Minibinder mutants against a Nudix hydrolase domain-containing protein

A site that mixes aliphatic side chains with charged and polar groups poses a chemical problem: a binder must displace water without leaving polar atoms unpaired. Here the site spans helices, strands and loops of a Nudix hydrolase domain-containing protein from Bacilli, and the binder has 94 residues.

Target sequence: MNPRANALGIVIRNTQILVEEQWGKHSQGTGTYYRPIGGTTEFGEYSQDTVVREFLEEIGAEIKVKQYLKCIENIFSIDENIGHEITQVYAVQFVDPDLYEVEQFQVTEQDKITIAKWISISEFINGERFLYPNGLTELLTLINLESGE

Starting binder: SLLKELEELLQQDQTVDNLKKIIKVAKKLTEETKAELKADPFDIDIFIKALLTASVILDATRQINERTGTSTKTDSEGDGASAIAQLAAYNRRQ

Modelled complex:
Amino acid sequence: MNPRANALGIVIRNTQILVEEQWGKHSQGTGTYYRPIGGTTEFGEYSQDTVVREFLEEIGAEIKVKQYLKCIENIFSIDENIGHEITQVYAVQFVDPDLYEVEQFQVTEQDKITIAKWISISEFINGERFLYPNGLTELLTLINLESGE
Amino acid sequence: SLLKELEELLQQDQTVDNLKKIIKVAKKLTEETKAELKADPFDIDIFIKALLTASVILDATRQINERTGTSTKTDSEGDGASAIAQLAAYNRRQ
């Protein structure tokens, strides 16, 4: 078993980020959880290129990588299975500005179809919704806008 | 400028005292950035600045904890590239 090399793109719209809705087992239980768009870095691929490729493949969107933000490492356990991920996180922008007006994106991952939606950062900080990988919420908490907005 | 101050601290030995100074300055920068973001919440450049500044705080905090032995239990947060260098490079590109 090897660590998984991942890359994720954070798209920001106002105080919301674009995240894929998932259902299943996760480190906090079973149910709904969220992740930014991205995926596994392939052999011979730079993680910046991973993010661009994954956005195109999953939601059909061309993006620009705006800024590298951080590497997040996670070792976690779900039931008896150990997960190990090394994730590069980028701030990215849609090339087509009209995509910021789209409320939900169909996400295609092989033969699985899910949705991505804009979720307020405050909902992750408040613990109302689970955001993965762990470490993203901590980062968002430090920029806490003290939303009552 | 607070960013210039962070850059100067980066050039010094990264002792626990220096790391504490970095956190103090980065927290002030965070407050300035939060005020900017409230004034213009659609500005992605301000958001990126905020996120990079937060990364500086997290990295410095982790280093202090490692050096003082306050936690040997691995919470699986990795280190990325130098957060202050990332913030400074981003700011120069604007």

All structures and outcomes are computed predictions, untested by experiment. Each mutant is built on and compared with the reference, the best design so far.

1. G78N adds an amide at binder Gly78, a loop residue with no persistent target contact. The mutant should bind about as avidly as the reference. Asn78 only grazes target Cys71, probably too lightly to matter, and glycine stays.

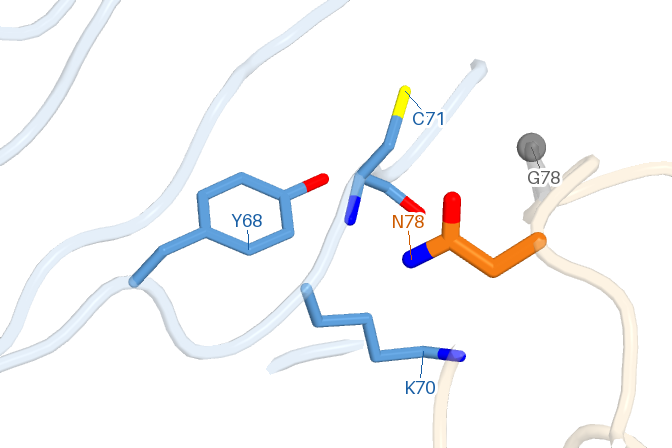
G78N near target Tyr68, Lys70 and Cys71 (blue), with the old residue gray, the new one orange and the old binder superposed on the new pose. Only one of the repeated predictions is pictured each time, with dashes for its possible hydrogen bonds; the text counts only contacts that most of the models share.

2. L52N replaces binder Leu52, which rests against target Gln67 and Leu69 from helix 3. The predicted effect is reduced binding. The mutant cannot be placed reliably, so its contacts are unknown, but an amide plausibly covers target Leu69 less well than a nonpolar group. Leucine stays.

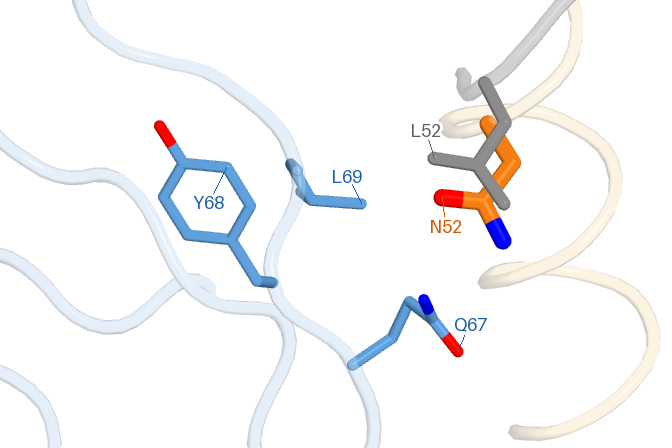
L52N with target Gln67, Tyr68 and Leu69.

3. L58N alters binder Leu58, also in helix 3, which lies against target Glu138, Leu139 and Leu142. With asparagine there, modelled affinity falls. No dependable binding geometry emerges; a polar group probably sheds water at a cost that the target leucines cannot repay. The reference is unchanged.

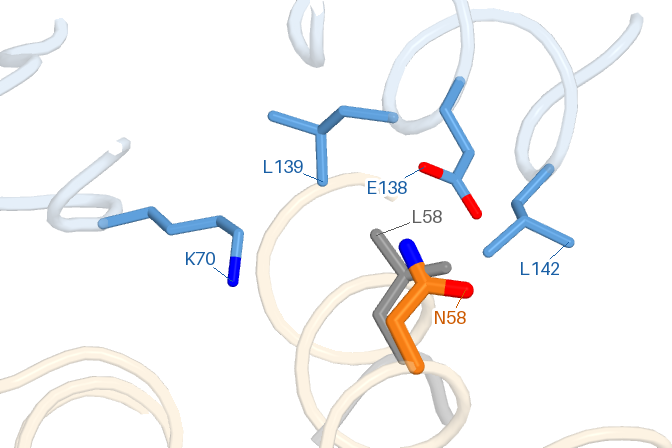
L58N superposed on the earlier pose, with target Lys70, Glu138, Leu139 and Leu142.

4. T30L changes binder Thr30 in helix 2, which scarcely reaches target Leu142. Relative to the reference, it strengthens the computed association. Leu30 settles against Leu142, and binder Lys38 gains contact with target Leu145. The longer, nonpolar side chain likely buries more hydrophobic surface. This mutant becomes the reference.

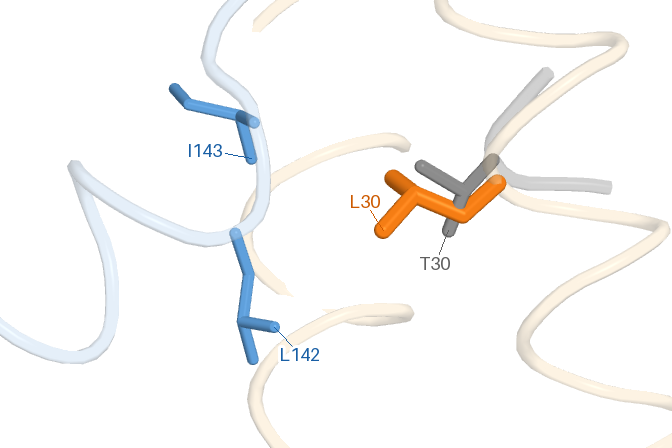
T30L with target Leu142 and Ile143.

5. L58S puts a small hydroxyl side chain where binder Leu58 meets target Glu138, Leu139 and Leu142. Binding is expected to be far looser than in the reference. The mutant's placement is uncertain, but serine presumably lacks both the reach and the hydrophobicity for this patch. Leucine is retained.

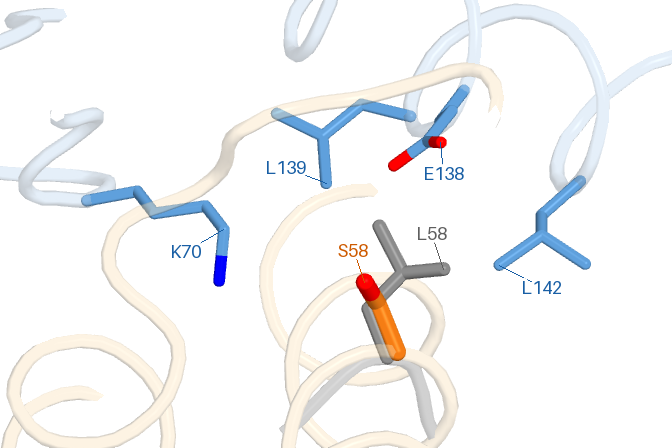
L58S superposed on the earlier pose, with target Lys70, Glu138, Leu139 and Leu142.

6. F42N replaces binder Phe42, a loop residue lying against target Asn14. The modelled association seems to improve, and the mutation is carried forward. Asn42 only brushes Asn14, so the contacts do not explain the gain. A bulky aromatic ring may be a poor fit here.

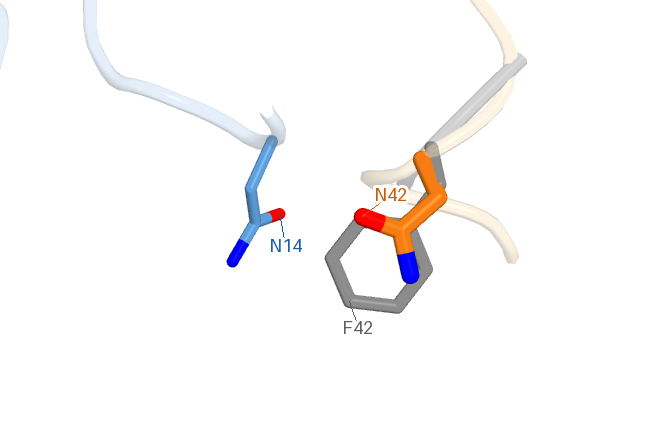
F42N with target Asn14.

7. L52F enlarges binder Leu52, which contacts target Gln67 and Leu69. The mutant is predicted to bind about as avidly as the reference. Phe52 keeps only Gln67, and the binder shifts. Its Lys34 gains a hydrogen bond to the target Leu142 backbone and its Ile44 meets target Tyr100, but salt bridges to target Lys66 and Lys70 and a hydrogen bond to Gln67 disappear. These changes may cancel out, and leucine stays.

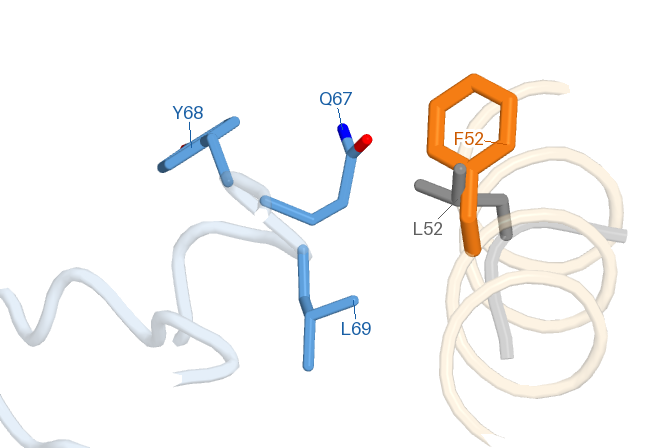
L52F with target Gln67, Tyr68 and Leu69.

8. L58F introduces a ring at binder Leu58, which now contacts target Lys70, Glu138, Leu139 and Leu142. The prediction is reduced binding. Phe58 keeps Lys70 and Glu138 but loses both leucines, suggesting that shape matters as well as hydrophobicity. The reference stands.

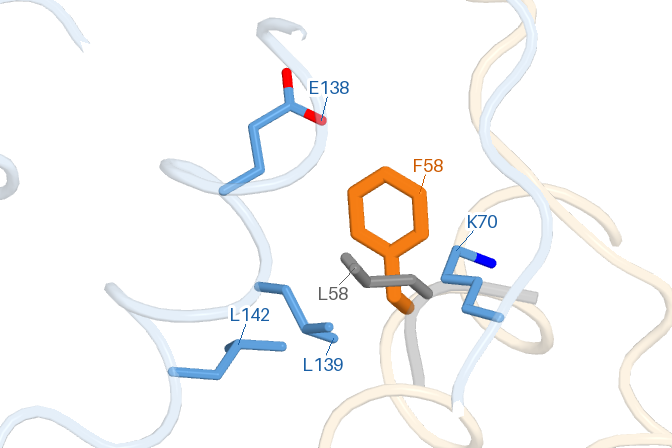
L58F with target Lys70, Glu138, Leu139 and Leu142.

9. L58A trims binder Leu58, with those same contacts, to a methyl group. With alanine in place, computed affinity falls. Ala58 hardly reaches target Leu142, and the binder moves: its Leu30 leaves Leu142, its Lys34 trades target Asn144 and Leu145 for the Ile143 backbone, and its Asn42 bonds to the target Asn14 backbone. Alanine is probably too short for the patch and is not kept.

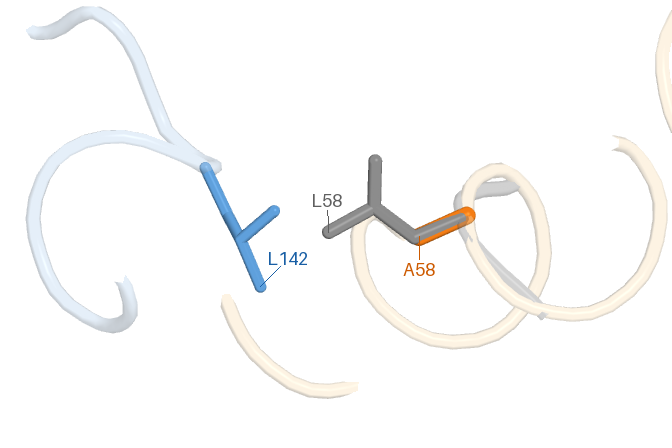
L58A with target Leu142, the old binder superposed on the new pose.

10. D75E lengthens binder Asp75, a loop residue in marginal contact with target Glu73. Relative to the reference, the predicted association is essentially unaltered. Glu75 finds no lasting partner, so the exchange probably contributes little. Aspartate remains.

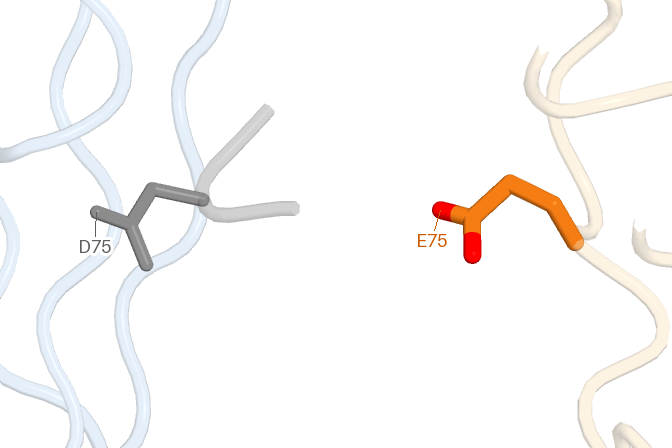
D75E with the old binder superposed on the new pose and no target residue near enough to draw.

11. E77G removes the side chain of binder Glu77, a loop residue close to the likewise negative target Glu73. The computed association seems to improve. Gly77 forms a backbone-to-backbone hydrogen bond with target Cys71, binder Ser76 bonds to target Lys70, and binder Lys34 bonds to the target Leu142 backbone. Less repulsion and greater flexibility likely let the loop lie along the target strand. This mutant becomes the reference.

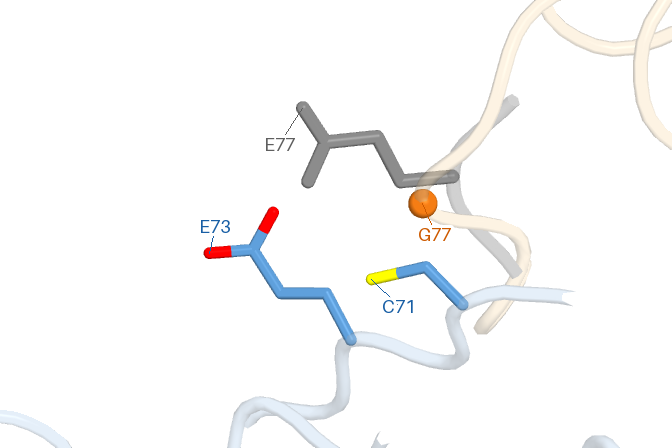
E77G with target Cys71 and Glu73.

12. A50Q+Q86Y changes binder Ala50 in helix 3, which sits against target Ile143, and binder Gln86 in helix 4, which hydrogen-bonds to target Gln67 and contacts Tyr68. The mutant is expected to bind far less avidly than the reference. Gln50 still meets Ile143, while Tyr86 keeps only Tyr68. The binder shifts, and its Lys34 loses target Leu142, Ile143 and Asn144. Crowding at position 50 or the missing Gln67 bond could be responsible, but their effects cannot be separated. Neither mutation is kept.

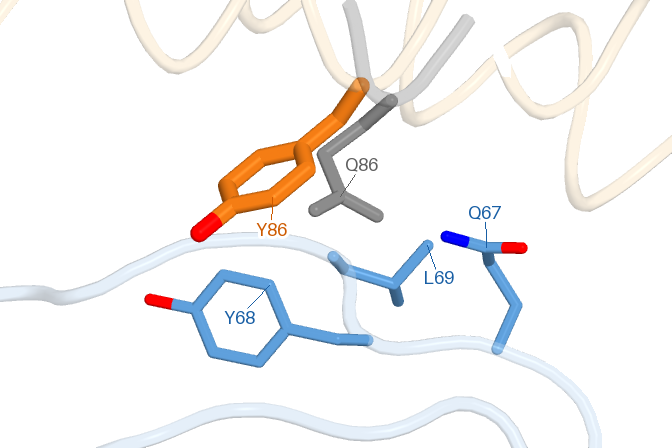
Q86Y with target Gln67, Tyr68 and Leu69.

13. K34Y replaces binder Lys34 in helix 2, which hydrogen-bonds to the target backbone at Leu142 and Asn144 and lies across Ile143 and Leu145. With tyrosine there, predicted affinity falls sharply. Tyr34 contacts target Asn144, Leu145 and Glu146 without those bonds. Binder Ile44 gains target Ile12, but binder Ser55 loses its packing against target Lys70, and binder Gln86 its bond to target Gln67. A rigid phenol probably cannot engage backbone carbonyls as lysine's ammonium group does. Lysine stays.

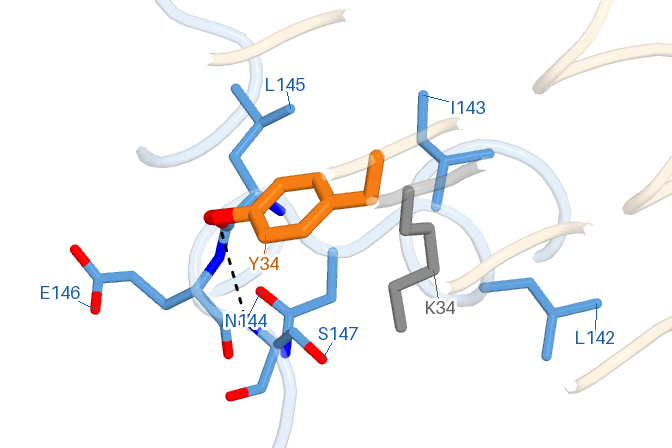
K34Y with target Leu142, Ile143, Asn144, Leu145, Glu146 and Ser147.

14. N42L+D75Y alters two binder loops. Asn42 grazes target Asn14, while Asp75 now pairs its backbone with that of target Glu73, contacts Asn74 and Gly135, and bonds to the Gly135 backbone. Predicted binding is tighter than in the reference. Leu42 rests against Asn14; Tyr75 keeps the backbone pairing and covers target Asn134, Gly135 and Glu138. Binder Ile44 moves from target Gln93 to Ile12, and binder Leu58 leaves Glu138. Broader packing may explain the gain, though neither mutation can be credited alone. Both are carried forward.

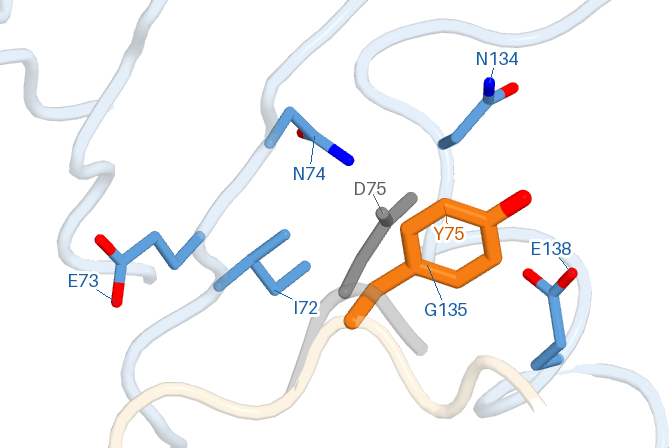
D75Y with target Ile72, Glu73, Asn74, Asn134, Gly135 and Glu138.

15. S76L replaces binder Ser76, the loop residue hydrogen-bonded to target Lys70. The modelled association seems to deteriorate greatly. Leu76 only skims target Cys71 and Glu73. Binder Tyr75 loses target Asn134 and Gly135, and binder Lys34 its bond to target Leu142. Exchanging the hydroxyl for bulk probably unseats the loop. Serine is retained.

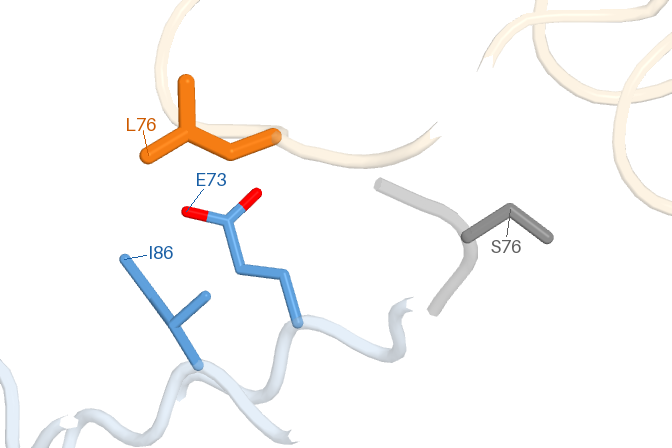
S76L with target Glu73 and Ile86, the old binder superposed on the new pose.

The best design is mutant 14, which carries T30L+F42L+D75Y+E77G relative to the start. It is predicted to bind far better than the starting binder, with a confidently modelled interface.

Final binder: SLLKELEELLQQDQTVDNLKKIIKVAKKLLEETKAELKADPLDIDIFIKALLTASVILDATRQINERTGTSTKTYSGGDGASAIAQLAAYNRRQ

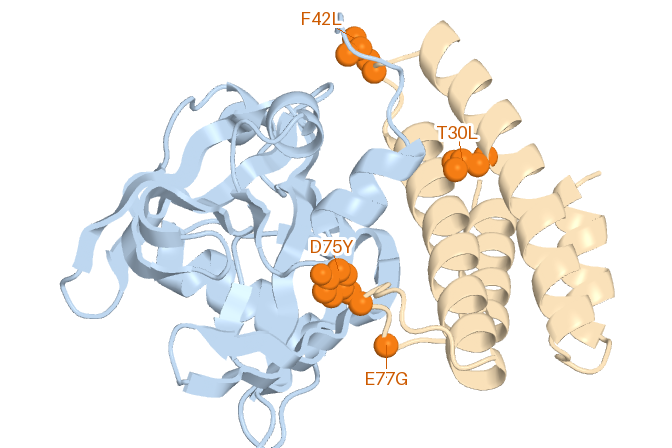
The final complex, with the target pale blue, the binder pale orange and side chains that differ from the start as orange spheres.

The predictions favor nonpolar cover for target Leu69, Leu139, Leu142 and Ile143. Binder position 58 prefers leucine to every smaller, polar or aromatic alternative tried, position 30 prefers leucine to threonine, and position 52 accepts leucine or phenylalanine but fares worse with asparagine. Binder Phe47, Ile48, Leu51, Ala54 and Ile57 extend this face, and Asp45 and Asp59 form salt bridges with target Lys66 and Lys70, though none of these is varied.

Around that core, the models favor binder Lys34 for bonding to the target backbone, a small hydrogen-bonding Ser76, and Gly77 beside the target strand. Leu42 and Tyr75 are supported as a pair. The features to avoid in the binder are an acid at 77 near target Glu73, an aromatic ring at 34 or 42, hydrophobic bulk at 76, and the combination A50Q+Q86Y.